Designing a minibinder for a Caulobacterales SRPBCC domain-containing protein

How does a small helical protein cover a surface that is partly greasy and partly charged? The site on this target, an SRPBCC domain-containing protein from Caulobacterales, mixes methionine, leucine and aromatic side chains with polar groups that are costly to bury without a partner. All structures and binding outcomes here are computer predictions, not measurements.

Target sequence: MATVQVSRLIPAQAADVWRTLTSREGMKAYMLGADVQTDWRVGGPITMRGEYDGKAFEDRGEVRSFEPQRCLSYTHRSSGAPGGEHLVTFELAPEEGGALVTVTQASADGAEHPSDTEHRAQYEKTWAMMLEGLEKAVVR

Starting binder, 87 residues: SEEEAKKIAKKKEKESFETLDKLVEKVKKVKTIEETKALMKEAKAFFKEIIKAVDEHGFESPFFEIYIQMMYIKLKLEDILEELEAQ

The two are predicted to dock like this:
Amino acid sequence: MATVQVSRLIPAQAADVWRTLTSREGMKAYMLGADVQTDWRVGGPITMRGEYDGKAFEDRGEVRSFEPQRCLSYTHRSSGAPGGEHLVTFELAPEEGGALVTVTQASADGAEHPSDTEHRAQYEKTWAMMLEGLEKAVVR
Amino acid sequence: SEEEAKKIAKKKEKESFETLDKLVEKVKKVKTIEETKALMKEAKAFFKEIIKAVDEHGFESPFFEIYIQMMYIKLKLEDILEELEAQ
């Protein structure tokens, strides 16, 4: 199974974490400066624009679920990515000490892709680093 | 040859992941401004290597995942330095 799941307890109120997770400014803070545009309409677009070494790139996806302060998901595909399109899901649960954020990455087409299996550990590390960035963006 | 080029690329990938893992461990251990600045210089040199590898092999290559992690490492080292300088 190539599914990746990483969690982090963020010491903040669920509403504050959710606002940072879903706002254009918040997403820019924890997604390395990327400009993420979406109206969070299920079935609607989510577009991520950023820079790599001064060169612009754009990734496009579709919002698959959006349940305020509880869950959101969207599809994501890097240009030319050999592992295919991913379904990214964020879940938020209030807990003692803050809010538990869980991110899950799975294949969007339900198929197992060898590159996802091969690189599972690296995806876990990247999501863990991103969740640390989310915490910093929330508690600033 | 095409086969030799693939073999060289896979070796470079493995070496790059090993270097990344070592950098991550060093980030956990820095204690001083001097250590942090030295590690930032080391990370910057590696980052340049990774940018070249992404240019050669594309965004679908494992080198792009290393690039993303290095961006987060850069931000973390900057935060560590800021905290140490504020003491």

Each variant makes one swap in the reference, the best binder so far, which at first is the starting design.

1. Q: Would Asp55 to Tyr be a gain or a loss for binding? A: A large predicted loss. In the binder's second helix, Asp55 forms a salt bridge with target Lys55 and a hydrogen bond to target Tyr52, despite lying near the target's negative Asp53. With tyrosine, the binder cannot be placed reliably on the target. The missing charge or the added bulk could be responsible.

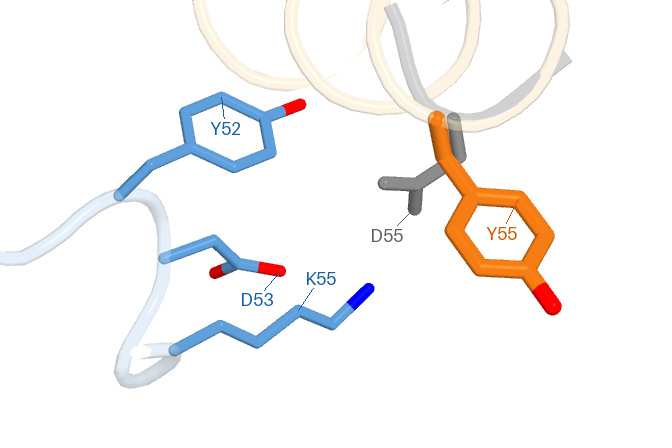
Asp55 to Tyr, laid onto the reference pose, with the old side chain gray, the new one orange, and target Tyr52, Asp53 and Lys55 blue. Here and below, any dashes link polar atoms that lie close in one sampled model; the text counts only contacts that most of the models share.

2. Q: If the Phe17 to Gln variant were built, would it beat the reference? A: Probably not; they are predicted to be about even. Phe17, in the first helix, rests against target Gln122. Glutamine only grazes that residue and target Lys125, and binder Gln69 loses a hydrogen bond to target Gln122. The ring appears to be dispensable.

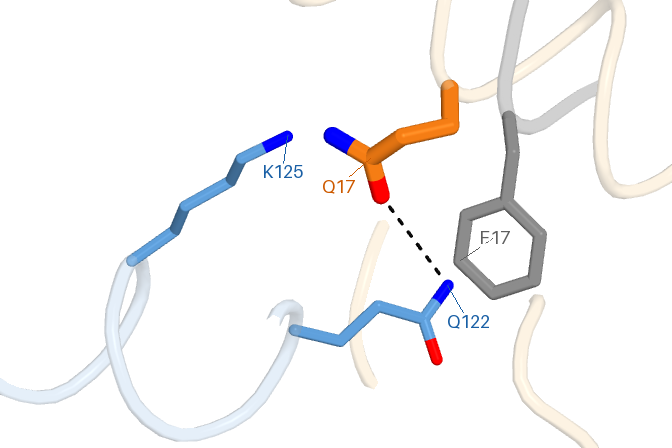
Phe17 to Gln, with target Gln122 and Lys125.

3. Q: My budget covers only variants that improve binding. Does Ile51 to Val qualify? A: It doesn't; predicted binding is flat. Either side chain at this second-helix position lies against target Asp53, so isoleucine's extra carbon seems to add little here.

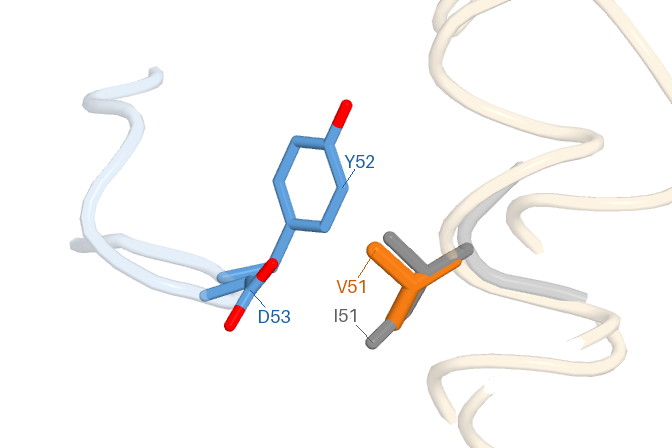
Ile51 to Val, with target Tyr52 and Asp53.

4. Q: Can the Asp79 to Asn variant out-bind the reference? A: No, it is predicted to fall short. Asp79, in the third helix, sits against target Lys136 and forms a salt bridge with it. Asparagine is similar in size but neutral, and merely brushes target Lys136 and Arg140. That points to the charge as the useful feature.

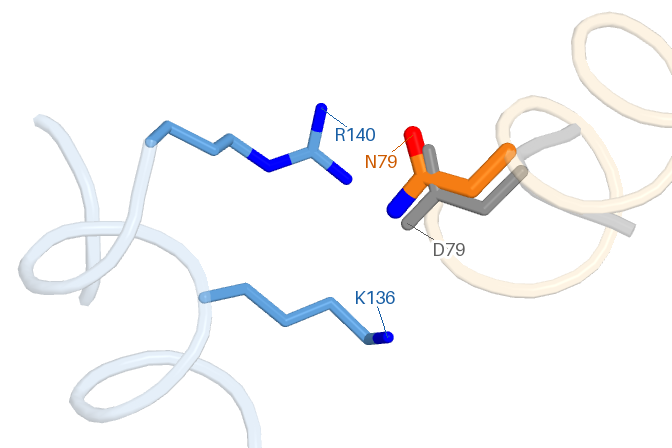
Asp79 to Asn, with target Lys136 and Arg140.

5. Q: Would Gln69 to Lys tighten or loosen the grip on the target? A: Loosen it greatly, by prediction. From the third helix, Gln69 hydrogen-bonds to target Thr126 and to the backbone and side chain of target Gln122, while leaning on target Thr126 and Met129. The lysine variant has no dependable bound arrangement. An amide both donates and accepts hydrogen bonds, whereas lysine only donates, so it probably fits this network poorly.

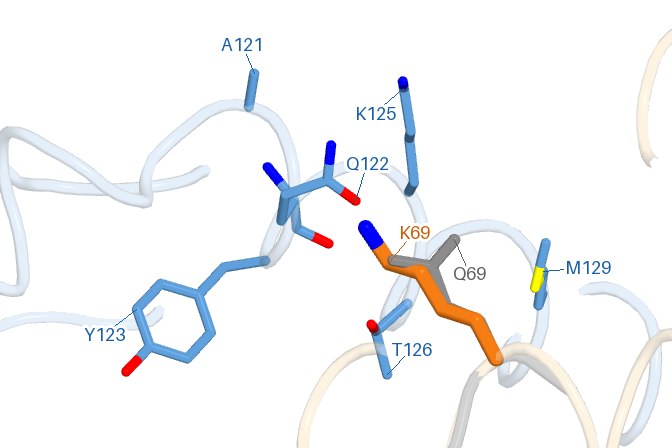
Gln69 to Lys, laid onto the reference pose, with target residues including Gln122, Lys125, Thr126 and Met129.

6. Q: Could you say whether Asp79 to Tyr is favorable for binding? A: No, it is computed to be unfavorable. Tyrosine still lies against target Lys136, but the salt bridge is gone. Together with the asparagine result, this suggests that touching the lysine cannot replace pairing with its charge.

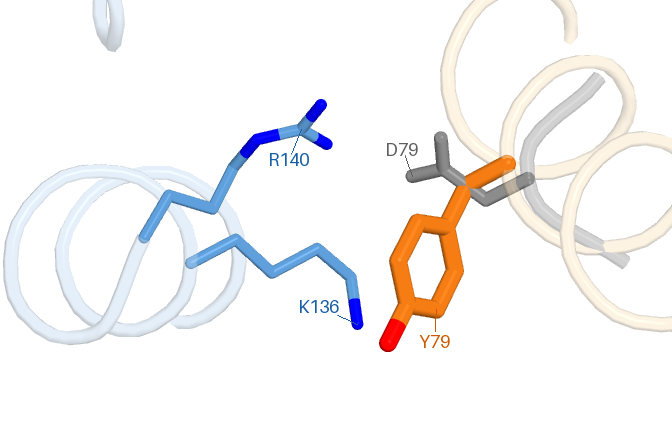
Asp79 to Tyr, with target Lys136 and Arg140.

7. Q: Is Gln69 to Ile a gain or a loss? A: A large loss in modelled binding. Isoleucine's side chain cannot make glutamine's hydrogen bonds to target Gln122 and Thr126, and the binder's placement becomes uncertain. Since charged and hydrophobic replacements both do badly, the amide itself is probably what suits this spot.

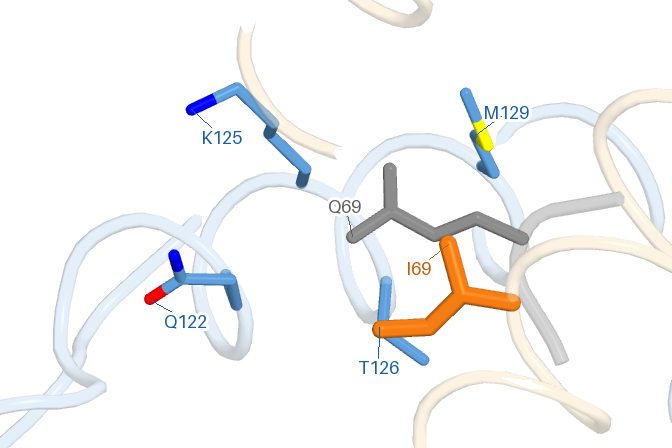
Gln69 to Ile, with target Gln122, Lys125, Thr126 and Met129.

8. Q: Assuming Leu75 to Met were made, would it bind better than the reference? A: Probably not; the prediction is roughly a tie. Both side chains only skim target Leu32 from the third helix. Elsewhere, target Tyr52 gains contact with binder Ile51 and loses its hydrogen bond to binder Asp55, changes that may be minor or may cancel.

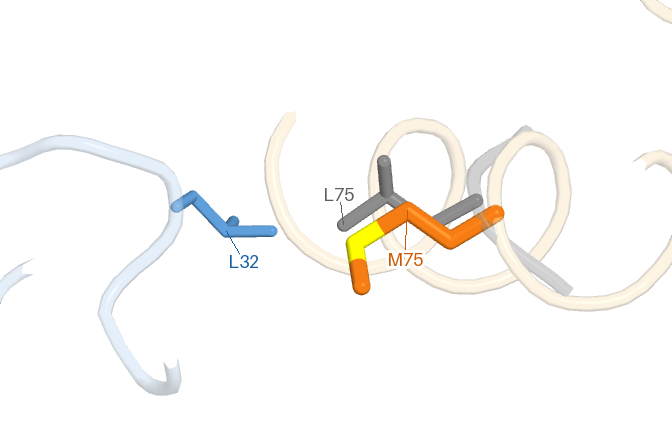
Leu75 to Met, with target Leu32.

9. Q: If I can pay only for improvements, does Tyr72 to Ile qualify? A: It doesn't; expected binding drops sharply. Tyr72, in the third helix, nestles among target Leu32, Met129 and Met130 and hydrogen-bonds to the backbone of target Tyr30. No trustworthy complex emerges with isoleucine. It is hydrophobic too, but likely lacks the reach to fill this space, and it has no hydroxyl.

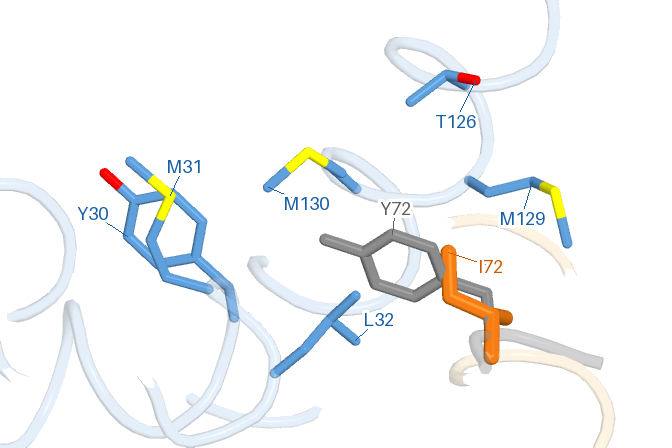
Tyr72 to Ile, with target residues including Tyr30, Leu32, Met129 and Met130.

10. Q: Can Ile51 to Glu outdo the reference? A: No, its computed binding falls short. Isoleucine's contact with target Asp53 gives way to a backbone hydrogen bond with target Tyr52. Bringing a carboxylate near the target's acidic Asp53, in place of a nonpolar group, may cost more than that bond returns.

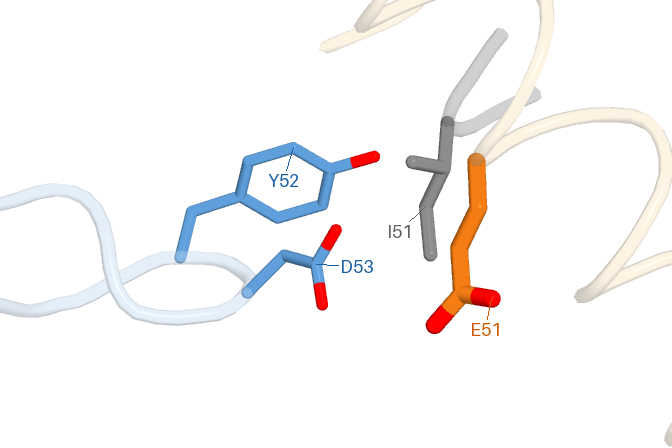
Ile51 to Glu, with target Tyr52 and Asp53.

11. Q: Would Asp21 to Trp tighten or loosen the hold? A: Loosen it a great deal, the prediction says. Asp21 links the first helix to target Lys125 through a salt bridge. Tryptophan is large and neutral, and the variant finds no convincing way to sit on the target, plausibly because that charge pair is broken.

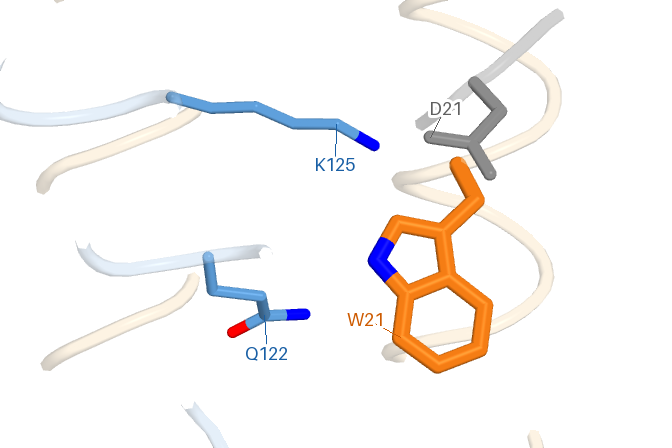
Asp21 to Trp, with target Gln122 and Lys125.

12. Q: May I ask whether Tyr67 to Trp is a favorable change? A: Yes, it is predicted to be highly favorable, and this variant becomes the reference. Tyr67, in the third helix, rests on target Tyr52, whereas tryptophan lies against target Lys55 and Phe57. Binder Phe47 and Ile51 now meet target Tyr52, and Ile51 also reaches target Lys55. Binder Val54 and Asp55 let go of that tyrosine, and Asp55 is no longer close to target Asp53. The larger ring seems to allow a snugger fit with less charge repulsion.

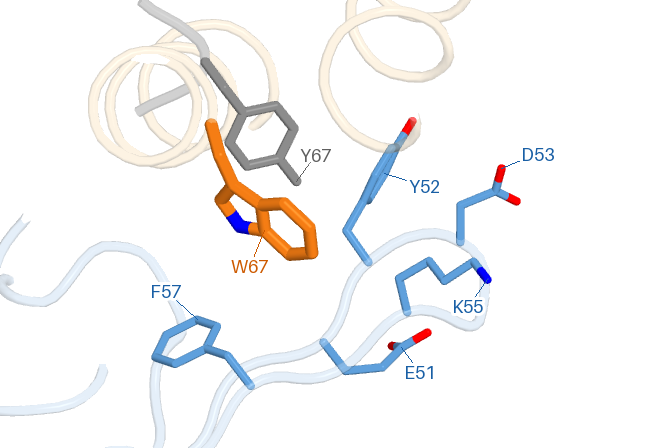
Tyr67 to Trp, with target residues including Tyr52, Lys55 and Phe57.

13. Q: Would Phe17 to Tyr bring a gain or a loss? A: A predicted loss against the new reference. Either ring touches target His119 and Gln122, so the local contacts do not explain it. Farther away, binder Ile51, Phe59 and Trp67 lose contact with target Tyr52, Phe57 and Lys55, respectively. The added hydroxyl may shift how the binder sits.

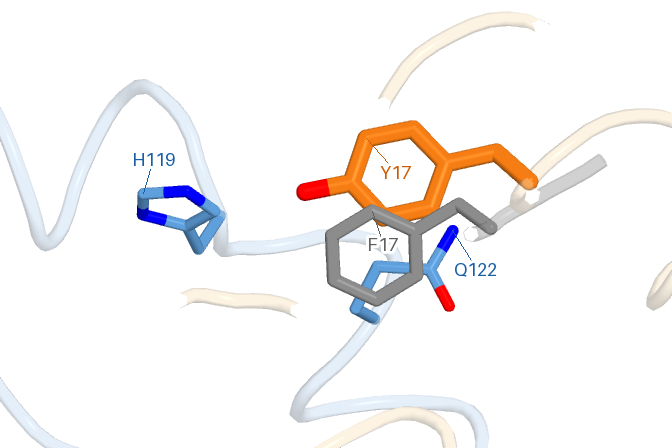
Phe17 to Tyr, with target His119 and Gln122.

14. Q: If Ile51 to Glu were built with Trp67 in place, would it beat the reference? A: Probably not; it is expected to bind less well. Ile51 here touches target Tyr52 and Lys55. Glutamate keeps only the tyrosine, adding a backbone hydrogen bond. Binder Val54 and Asp55 return to that tyrosine as binder Phe47 leaves it, and Asp55 again approaches target Asp53. Binder Trp67 loses target Lys55 and Phe57. The swap appears to undo much of the arrangement that came with tryptophan.

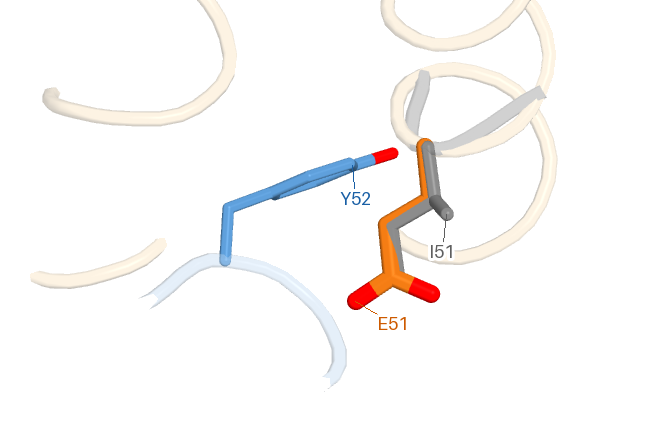
Ile51 to Glu, with the reference laid onto the variant's pose, beside target Tyr52.

15. Q: Does Phe17 to Leu earn a place in a budget reserved for better binders? A: It does; predicted binding goes up, and Leu17 joins Trp67 in the reference. Leucine keeps the contact with target Gln122 and gives up target His119. Binder Lys48 gains a salt bridge to target Asp53, and binder Val54 meets target Lys55. Binder Glu60 replaces Glu13 near the target's like-charged Glu118, while binder Phe59 and Pro62 part from target Phe57 and His119, respectively. The benefit may come from this wider resettling.

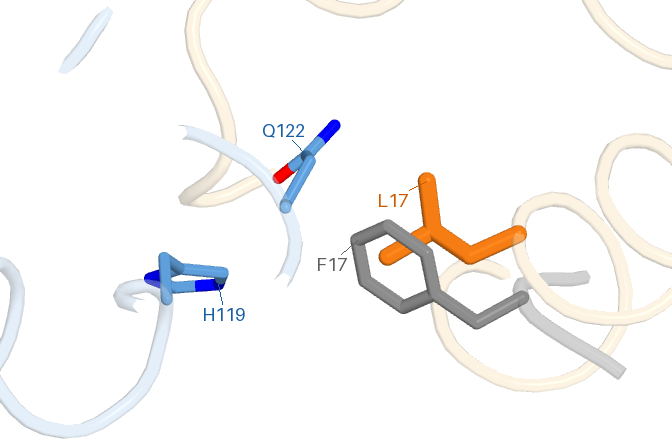
Phe17 to Leu, with target His119 and Gln122.

16. Q: Can the Asp21 to Tyr variant out-bind the reference? A: No, it falls far short in the prediction. The salt bridge to target Lys125 disappears, and tyrosine finds no lasting partner. Binder Lys48 also loses its bridge to target Asp53. As with tryptophan, an aromatic ring seems a poor substitute for the small acid here.

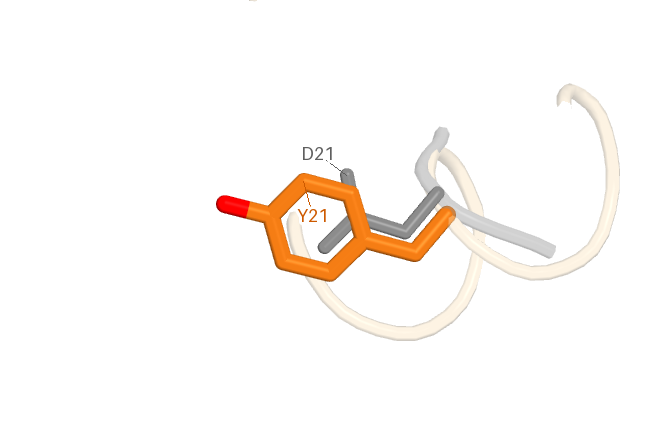
Asp21 to Tyr, with the reference laid onto the variant's pose and no target residue near enough to draw.

17. Q: Would Ser61 to Phe tighten or loosen the grip? A: Tighten it, as modelled, and the swap is kept. Ser61, in the loop before the third helix, hydrogen-bonds to target His119 and Gln122. Phenylalanine instead lies against both and reaches target Tyr123. Binder Asp21 gains a hydrogen bond to target Gln122, and binder Glu13 meets target His119, though it also nears target Glu118. Target Thr126 loses a hydrogen bond with binder Glu65 and packing with binder Gln69, and binder Met70 leaves target Tyr52. The surface buried by the ring probably helps outweigh these costs.

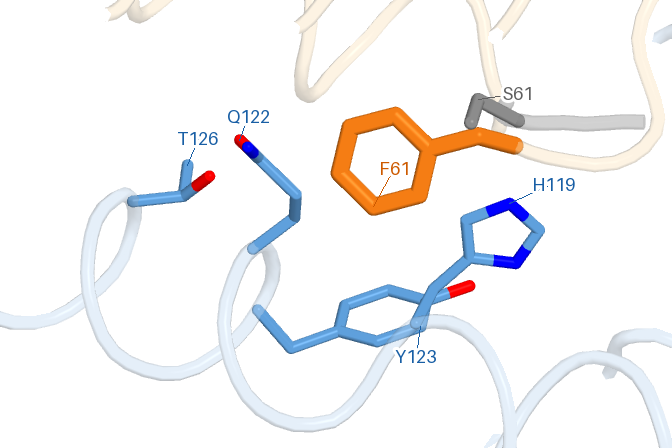
Ser61 to Phe, with target His119, Gln122, Tyr123 and Thr126.

The best design overall carries Tyr67 to Trp, Phe17 to Leu and Ser61 to Phe. It is predicted to bind far better than the start, and its interface is modelled with confidence.

Final sequence: SEEEAKKIAKKKEKESLETLDKLVEKVKKVKTIEETKALMKEAKAFFKEIIKAVDEHGFEFPFFEIWIQMMYIKLKLEDILEELEAQ

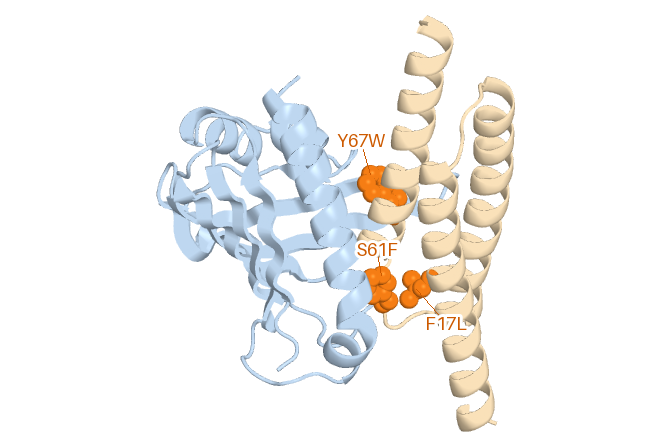
The final complex, with the target pale blue, the binder pale orange, and binder Leu17, Phe61 and Trp67 as orange spheres.

What does this target want from a binder? The predictions favor a hydrophobic core built on the binder's third helix. In the final design, Trp67 spreads across target Leu32 to Ala34, Gly50, Glu51 and Phe57, and hydrogen-bonds to the backbone of that glutamate. Binder Phe64, Ile68 and Tyr72 together cover target Met31, Leu32, Met129 and Met130, with Tyr72 now hydrogen-bonding to target Glu132. Around this core, the favored binder side chains are an aromatic ring at 61, leucine at 17 and a branched nonpolar group at 51.

The predictions also favor matched polar partners: the amide of binder Gln69 for target Gln122 and Thr126, and aspartates at binder positions 21, 55 and 79 for target Lys125, Lys55 and Lys136, respectively. They argue against trading those acids for neutral or aromatic groups, replacing Gln69 with lysine or isoleucine, shrinking Tyr72 to isoleucine, or placing glutamate at 51 or tyrosine at 17. Larger rings improve predicted binding at 61 and 67, where they find more surface to cover, and reduce it wherever they displace a salt bridge.